The target is an SH3b domain-containing protein from an unclassified Pseudoalteromonas, and the starting design is an 82-residue helical minibinder.

Target: MKRVVALLILLTSHAAISQQLDLGINFVNVDSLNVRELPNSNSKVVGKKIFRQGVDVLEYQGDWAKISFYNEGKVSMKWISASYLVKTRPDNKKNKYELNAIKEQIPRSSNEKAGYFLLYTEVVNGNFITLHERTSSASTGYTKTEFNCNTKQYRVLGYTERHIENIYFDDTPTNWAYSRQGSSKYDLINYVCSTKR

Starting design: MEKEIIEAVEEGNEDKLQSILREVLDYFDKETLEKSVMFVVEVGQKKGKTKFVLNALFEFAEENDLGGLVIKLEKIKKEIEK

Here is the predicted structure of the unmutated complex.
């Protein structure tokens, strides 16, 4: 009995050490998680991580995880609460879509063989929000894009090759950008702006 | 990582390629991102996809406000077009 209790204590100690040594990629399991300058809840918030976003954990200190933090072209060491991290990327429950039954083909201005199909179109505050599929013999992918037909600027809101319900809003979408002639975003914008306005 | 980049370049899959690089940007340091960009250029040249990778990389740089990368890509483009 005493030796079995001692073994259980050792196994518990190894599990606790293993949890403190769960270094490397972990995933945020809350909608929003503050990134802080120091490992305490009173320190300056210097950034934010969002649900399902990965973090590279370098070290644990109590309930805090030290992470690699890439911001404005620089990598630094910052802190997040470890209690909101999980080892497996959570499923994206928030990204279900009720798609149109009809897939409109988006004409390509390049010789790419993959098919591009518009699945969903919405106008929000003068901008289009679209979901399109790219299908080839090798794979199918889905992209959510927002763009303005007057400026011709776009930003990417999400991408997935899994089931379409796994695409999600990125709380940090890309910056506004101009598409390059010949790119799929260029053709998407031109098709939607010429046919859906 | 490298296998997925090669697949995206071979297929001409802009969104996949840019998504992979966005993950590198989000998770890794600047040195790793620069190595990944140079690998994309190398694969593009080897696979006869130079125009495709340059367009995708310029879009990626603008999408993520990477002005230094734009300057580097302009130099790379000029060297290739010599």
């Amino acid at each position: 009995m005493k030796r079995v209790v001692a073994l259980l204590i050792l196994l518990t100690s190894h599990a606790a050490i293993s949890q403190q040594l769960d270094l490397g990629i972990n995933f945020v399991n809350v909608d929003s998680l503050n990134v802080r300058e120091l490992p305490n809840s009173n320190s300056k918030v210097v950034g934010k991580k969002i649900f399902r976003q990965g973090v590279d954990v370098l070290e644990y200190q109590g309930d805090w995880a030290k992470i690699s933090f890439y911001n404005e072209g620089k990598v630094s060491m910052k802190w997040i609460s470890a209690s909101y991290l999980v080892k497996t990327r959570p499923d994206n429950k928030k990204n279900k879509y009720e798609l149109n039954a009809i897939k409109e083909q988006i004409p390509r201005s390049s010789n790419e063989k993959a098919g591009y199909f518009l699945l969903y179109t919405e106008v929000v505050n003068g901008n289009f929000i679209t979901l399109h599929e790219r299908t080839s013999s090798a794979s199918t992918g889905y992209t959510k894009t927002e763009f303005n037909c007057n400026t011709k600027q776009y930003r990417v809101l999400g991408y997935t090759e899994r089931h379409i319900e796994n695409i999600y809003f990125d709380d940090t979408p890309t910056n506004w950008a101009y598409s390059r002639q010949g790119s799929s975003k260029y053709d998407l914008i031109n098709y939607v702006c010429s046919t859906k306005r | 990582m490298e296998k997925e980049i090669i697949e995206a370049v071979e297929e001409g899959n802009e969104d996949k390629l840019q998504s992979i690089l966005r993950e590198v940007l989000d998770y890794f340091d600047k040195e790793t991102l620069e190595k990944s960009v140079m690998f994309v250029v190398e694969v593009g040249q080897k696979k006869g996809k130079t125009k495709f990778v340059l367009n995708a990389l310029f879009e990626f740089a603008e999408e993520n406000d990477l002005g230094g990368l734009v300057i580097k890509l302009e130099k790379i483009k000029k060297e290739i077009e010599k």

The binder rests mainly on its second and fourth helices. Helix 2 lies across target strands bearing His132, Thr143 and Tyr159, while helix 4 follows the loop around Arg180, and both reach Lys185. Any residue numbered above 100 belongs to the target. Every complex here is a computed model, and every outcome a prediction rather than a measurement. Each round makes swaps in the incumbent, the best design so far.

The first round is E11A/D65N. The binder's Glu11, on helix 1, forms a salt bridge with Arg134 and a hydrogen bond to Ser136, while its loop residue Asp65 grazes Asn175. Would the pair strengthen binding? Yes, the prediction is stronger, and this becomes the incumbent. Ala11 keeps only a backbone hydrogen bond to Arg134 and Asn65 still just brushes Asn175, so the contacts leave the gain unexplained.

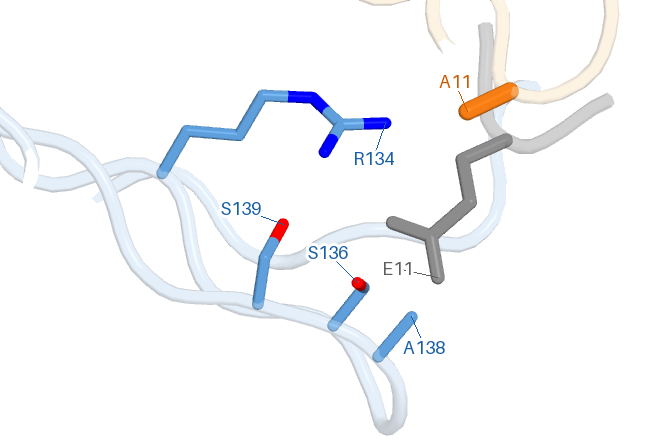
E11A beside Arg134 and Ser136, with the old side chain gray, the new one orange and target residues blue. In every panel, a dashed line is a polar contact in that particular model; only those that persist from model to model count as bonds in the text.

On helix 2, Glu14 bonds to Ser184 and pairs with Lys185, and Ser19 leans on Tyr159. Is complex formation favoured by E14V/S19D? It is predicted to be strongly disfavoured, with no reliable placement for the binder. Valine cannot make glutamate's polar bonds, and aspartate brings charge against an aromatic ring; either could be responsible.

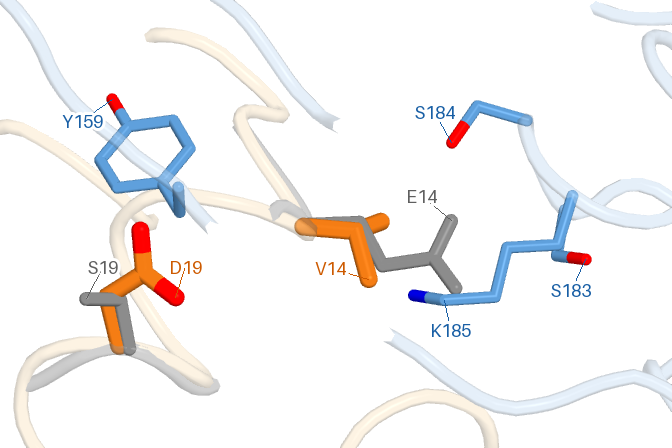
E14V/S19D laid onto the incumbent's pose, near Tyr159, Ser184 and Lys185.

Next comes A11D/D15E. Ala11 holds Arg134 by its backbone, while Asp15 on helix 2 bonds to His132 and Thr143, touches Tyr159 and pairs with Lys185. How should the variant rank? Above the incumbent in predicted binding, so both swaps stay. Asp11 recovers the Arg134 salt bridge and Ser136 bond and touches Ala138. Glu15 keeps His132 and gains a bond to Ser184, giving up its bonds to Thr143 and Lys185. The restored charge or the longer reach could be helping.

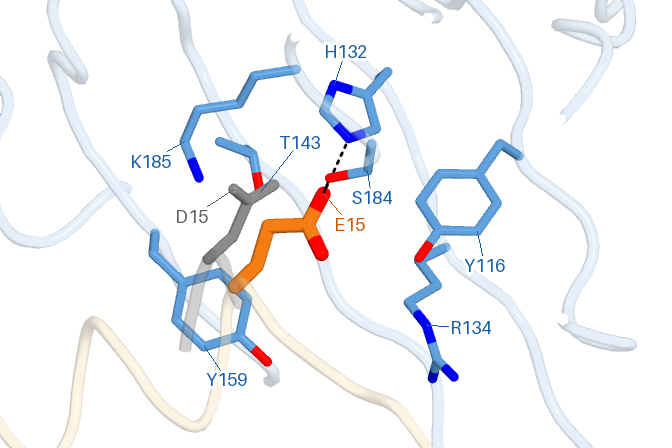
D15E among His132, Thr143, Tyr159, Ser184 and Lys185.

E15K reverses the charge of the glutamate now bonded to His132 and Ser184. Would binding get stronger? No, it is predicted to weaken sharply, and the model finds no convincing pose. Lysine cannot accept hydrogen bonds as a carboxylate does, and nearby Arg134 probably repels it.

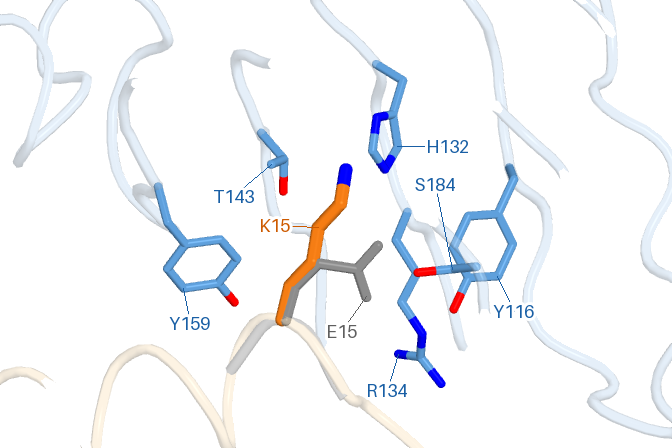
E15K laid onto the incumbent's pose, near His132, Arg134 and Ser184.

Does S19H, replacing the small serine against Tyr159, favour the complex? The model says it does, and His19 is carried forward. It touches the same tyrosine, plausibly offering the ring a broader surface, and the binder's Glu62 regains a bond to the Tyr178 backbone.

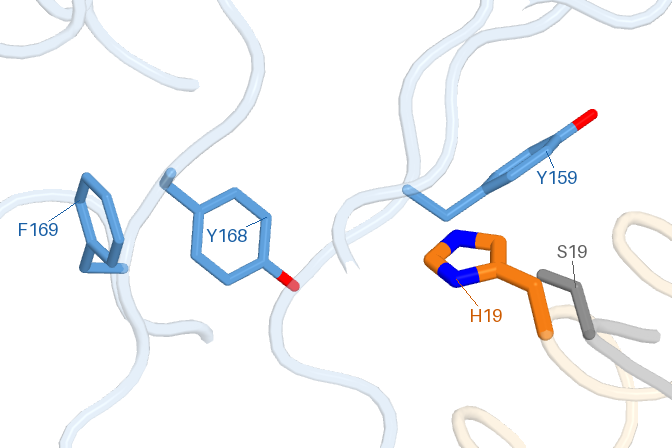
S19H with Tyr159, Tyr168 and Phe169.

D11N/E15P removes two acids, one holding Arg134 and Ser136, the other His132 and Ser184. Where should it rank? Below the incumbent in predicted binding. Asn11 retains just the backbone bond, and Pro15 only touches Tyr159. The missing polar bonds are a likely cost, and proline may also strain the helix.

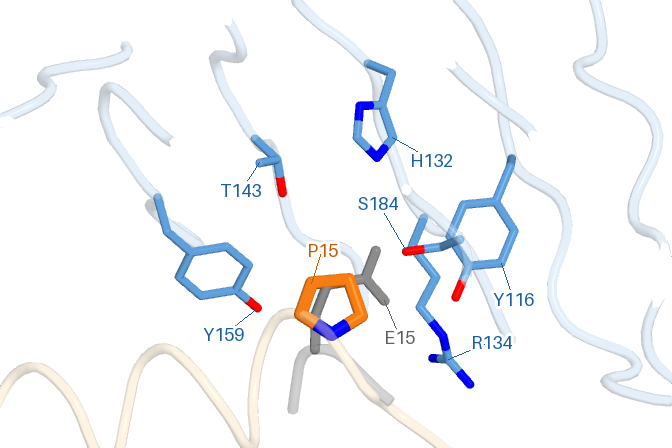
E15P among His132, Thr143, Tyr159 and Ser184.

What about E15A alone, trimming the side chain that reaches His132 and Ser184: would it tighten binding? No, predicted binding falls steeply and the pose becomes uncertain. Since alanine is neutral and suits a helix, the missing carboxylate seems to matter in itself. Why the proline variant suffered less is unclear.

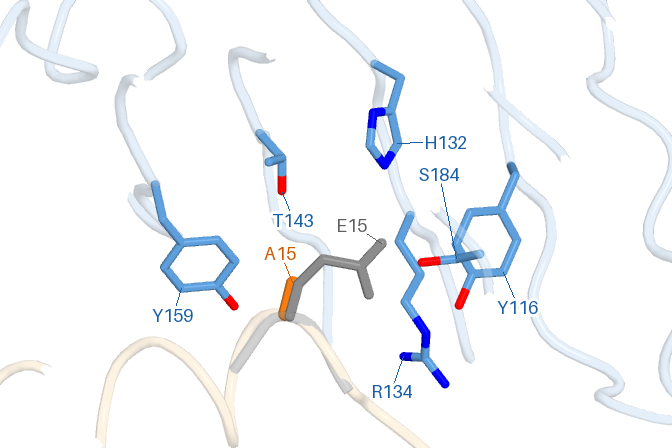
E15A laid onto the incumbent's pose, near His132, Thr143 and Ser184.

D11K puts a base where aspartate engages Arg134, Ser136 and Ala138. Is the complex favoured or disfavoured? Disfavoured, according to the model. Lys11 keeps only the backbone bond to Arg134, and the binder's Gly12 loses its own. Alanine was tolerated here earlier, so repulsion from the arginine may matter beyond the lost salt bridge.

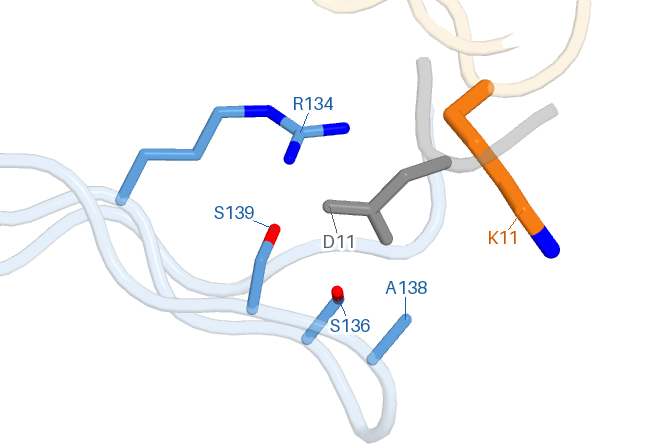
D11K beside Arg134, Ser136 and Ala138.

Over on helix 4, Glu59 bonds to Ser183 and the Arg180 backbone and pairs with Lys185. How should E59R rank? Far below the incumbent in predicted binding. Arg59 merely rests against Arg180, the binder shifts, and Glu14 loses its bonds to Ser184. A positive charge between Arg180 and Lys185 is probably unwelcome.

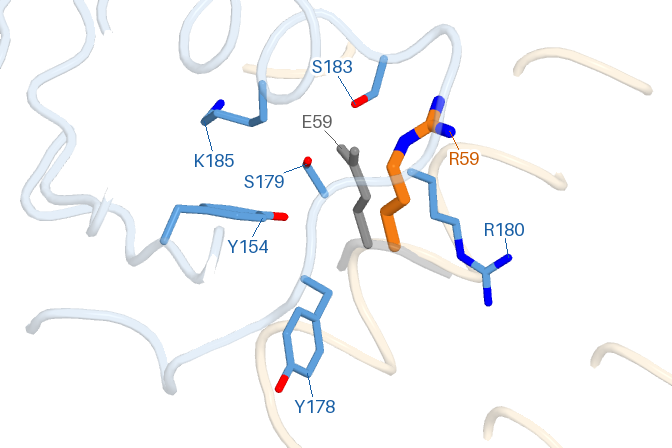
E59R near Arg180, Ser183 and Lys185.

N55V/E59H changes that same glutamate, along with Asn55, which lies against Arg180 one turn away. Would binding improve? No, it is predicted to stay about the same, and the incumbent stands. Val55 still touches Arg180. His59 keeps the bond to the Arg180 backbone and nestles against Ser179 and Lys185, which may offset the lost salt bridge and Glu14's lost bonds to Ser184.

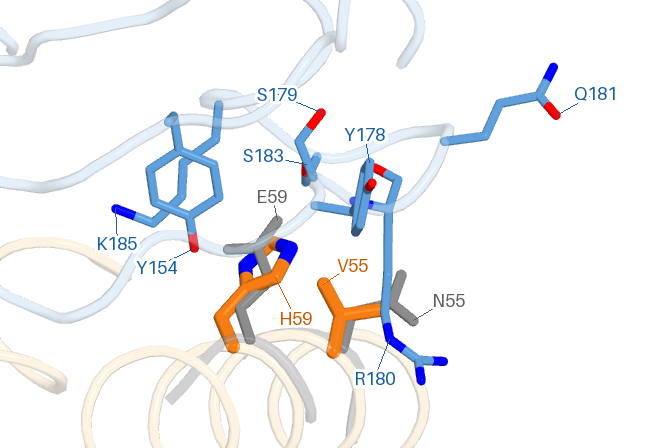
N55V/E59H along Ser179, Arg180, Gln181 and Lys185.

Lys16 on helix 2 touches Tyr159 and forms a salt bridge with Glu161, while Glu59 ties into Arg180, Ser183 and Lys185. Does K16A/E59K favour the complex? It is strongly disfavoured in the model. Ala16 touches only Tyr159, and Lys59 only Arg180. The result echoes arginine at 59, though losing the Glu161 pairing may add to it.

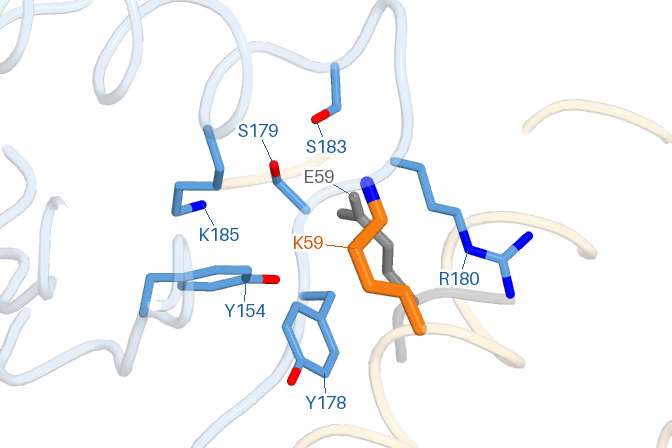
E59K near Arg180, Ser183 and Lys185.

K16N/E63I alters Lys16, the partner of Glu161, and helix 4's Glu63, which bonds to Tyr154, pairs with Lys185 and meets Asn175 backbone to backbone. Where does it rank? The prediction puts it far below the incumbent. Asn16 still hydrogen-bonds to Glu161, and Ile63 adds contact with Trp176 and Ala177. But both salt bridges go, and the binder's Glu14 and Gln18 also release Lys185. Extra nonpolar contact apparently cannot compensate.

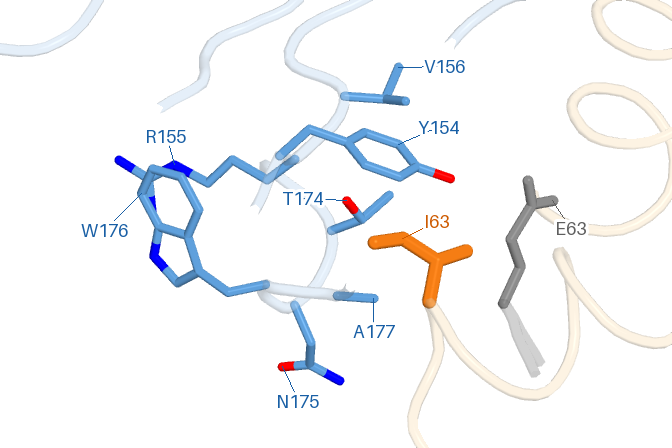
E63I among Tyr154, Thr174, Asn175, Trp176 and Ala177.

H19W/E63N enlarges the ring against Tyr159 and shortens the acid bridging Tyr154 and Lys185 into an amide. Would the binder hold more tightly? No, much weaker binding is predicted. Trp19 spreads onto the target's Met1, Val156 and Gly158, and Asn63 keeps the Tyr154 bond. Yet Lys185 again loses its links to binder positions 14, 18 and 63. That shared pattern points to the charge at 63, although neither round isolates it.

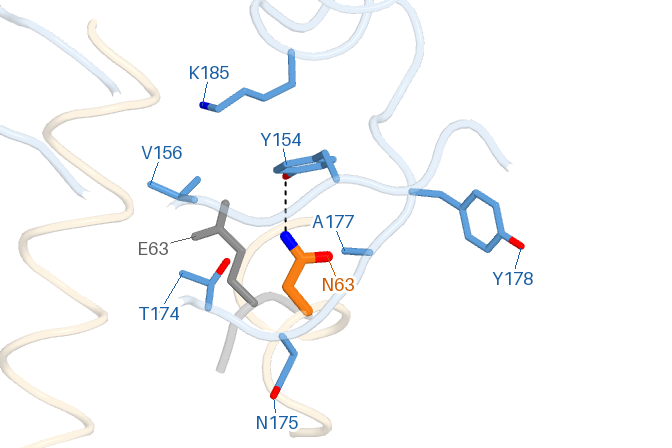
E63N near Tyr154, Asn175, Ala177 and Lys185.

E15H/K77H replaces the acid bonded to His132 and Ser184, plus a helix 5 lysine that sits near the like-charged Arg180. Is complex formation favoured? No, it is predicted to be heavily disfavoured, and no dependable pose emerges. Any relief near Arg180 is probably outweighed by losing the carboxylate at 15.

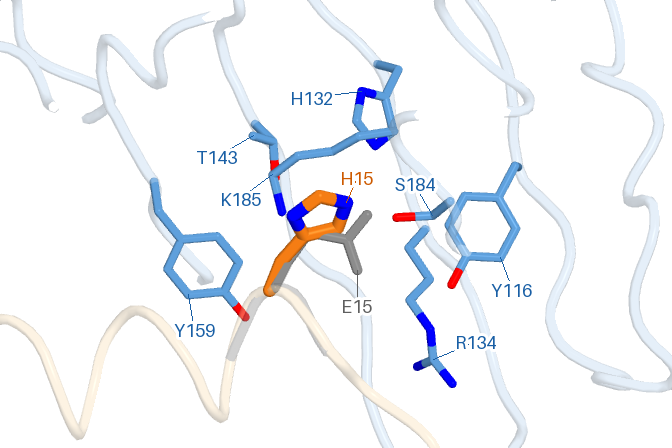
E15H laid onto the incumbent's pose, near His132, Thr143 and Ser184.

Glu14 contacts Ser183, Ser184 and Lys185, and its neighbour Glu15 bonds to His132 and Ser184. How should E14R/E15A rank? Far below the incumbent in the prediction, without a trustworthy pose. E15A did this unaided, so the round says little about arginine at 14.

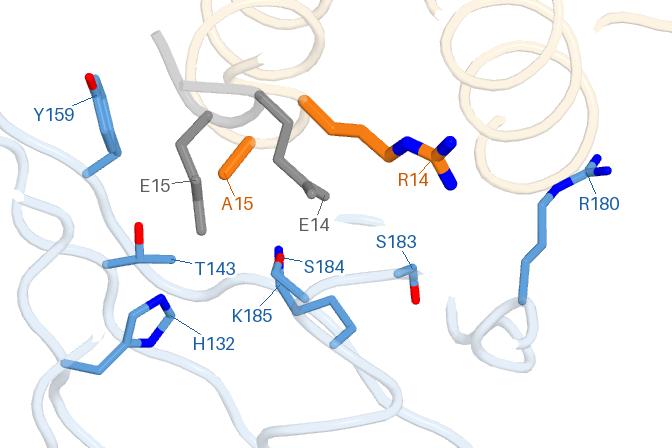
E14R/E15A near His132, Ser183, Ser184 and Lys185.

R22K/E59L changes a helix 2 arginine that touches Thr174 and bonds to the Thr172 backbone, together with the glutamate linking Arg180, Ser183 and Lys185. Would binding strengthen? No, it is expected to weaken. Lys22 preserves both of arginine's contacts, whereas Leu59 touches Arg180 without any polar bonds, making it the likelier cause. The drop is smaller than with a base at 59, consistent with lost bonds but no added repulsion.

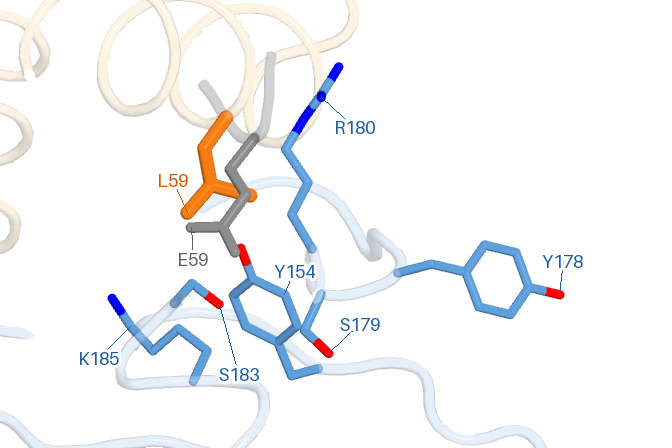
E59L near Arg180, Ser183 and Lys185.

Phe58 lies against Arg180, next to Glu59 and its bonds to that loop. Does F58W/E59R favour or disfavour the complex? The model strongly disfavours it. Trp58 still meets Arg180, Arg59 touches only Ser183, and Glu14 again lets go of Ser184. The larger ring does not rescue arginine at 59, and its own effect remains unknown.

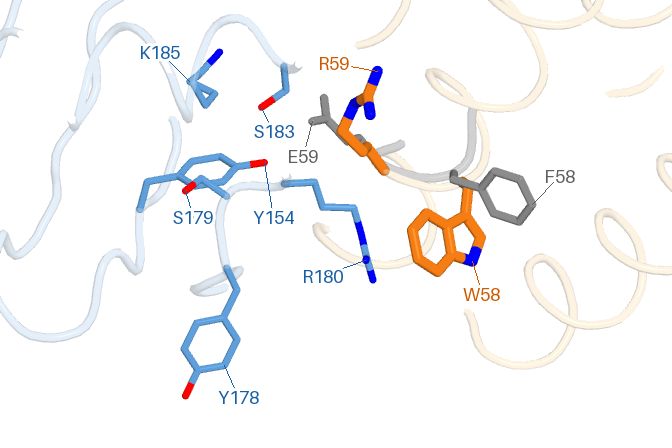
F58W/E59R near Arg180, Ser183 and Lys185.

At the far end of helix 2, Asp26 has no lasting target contact, and Tyr27 touches the target's Gly54 and bonds to its backbone. Where should D26K/Y27N rank? Above the incumbent in predicted binding, so it takes over. Neither new residue holds the target steadily. Elsewhere Glu15 gains a bond to Thr143 and the binder's Asn55 one to Arg180, while its Arg22 loses contact. The helix may settle better without the tyrosine, but the contacts offer no clear explanation.

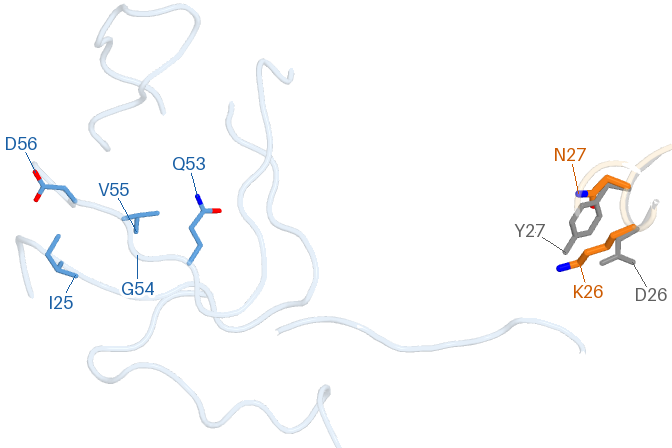
D26K/Y27N near the target's Ile25, Gly54, Val55 and Asp56.

That last variant is the best overall, carrying E11D/D15E/S19H/D26K/Y27N/D65N relative to the start. Its predicted binding is far better than the starting design's, and its interface is modelled with confidence.

Final design: MEKEIIEAVEDGNEEKLQHILREVLKNFDKETLEKSVMFVVEVGQKKGKTKFVLNALFEFAEENNLGGLVIKLEKIKKEIEK

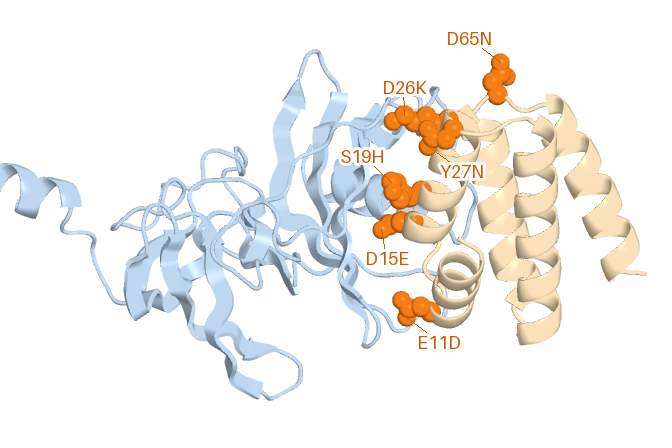
The final complex, with the target pale blue, the binder pale orange and side chains that differ from the start as orange spheres.

So what does this target want? The predictions favour acidic side chains facing its basic and hydrogen-bonding groups. The clearest case is a carboxylate at binder position 15, where glutamate reaches His132, Thr143 and Ser184. Glutamates at 14, 59 and 63 surround Lys185, though the evidence for 14 and 63 comes only from paired swaps. Position 59 seems to need a polar partner for the Arg180 backbone, with histidine a possible substitute. Aspartate at 11 suits Arg134, although an acid there appears less essential.

Around that core, the favoured design has histidine at 19 against Tyr159, lysine at 16 opposite Glu161 and phenylalanine at 58 against Arg180, and it needs no tyrosine at 27. The predictions argue against positive charge at 11, 15 or 59, against removing the acid at 15, and against giving up the bonds around Lys185 in return for more nonpolar contact.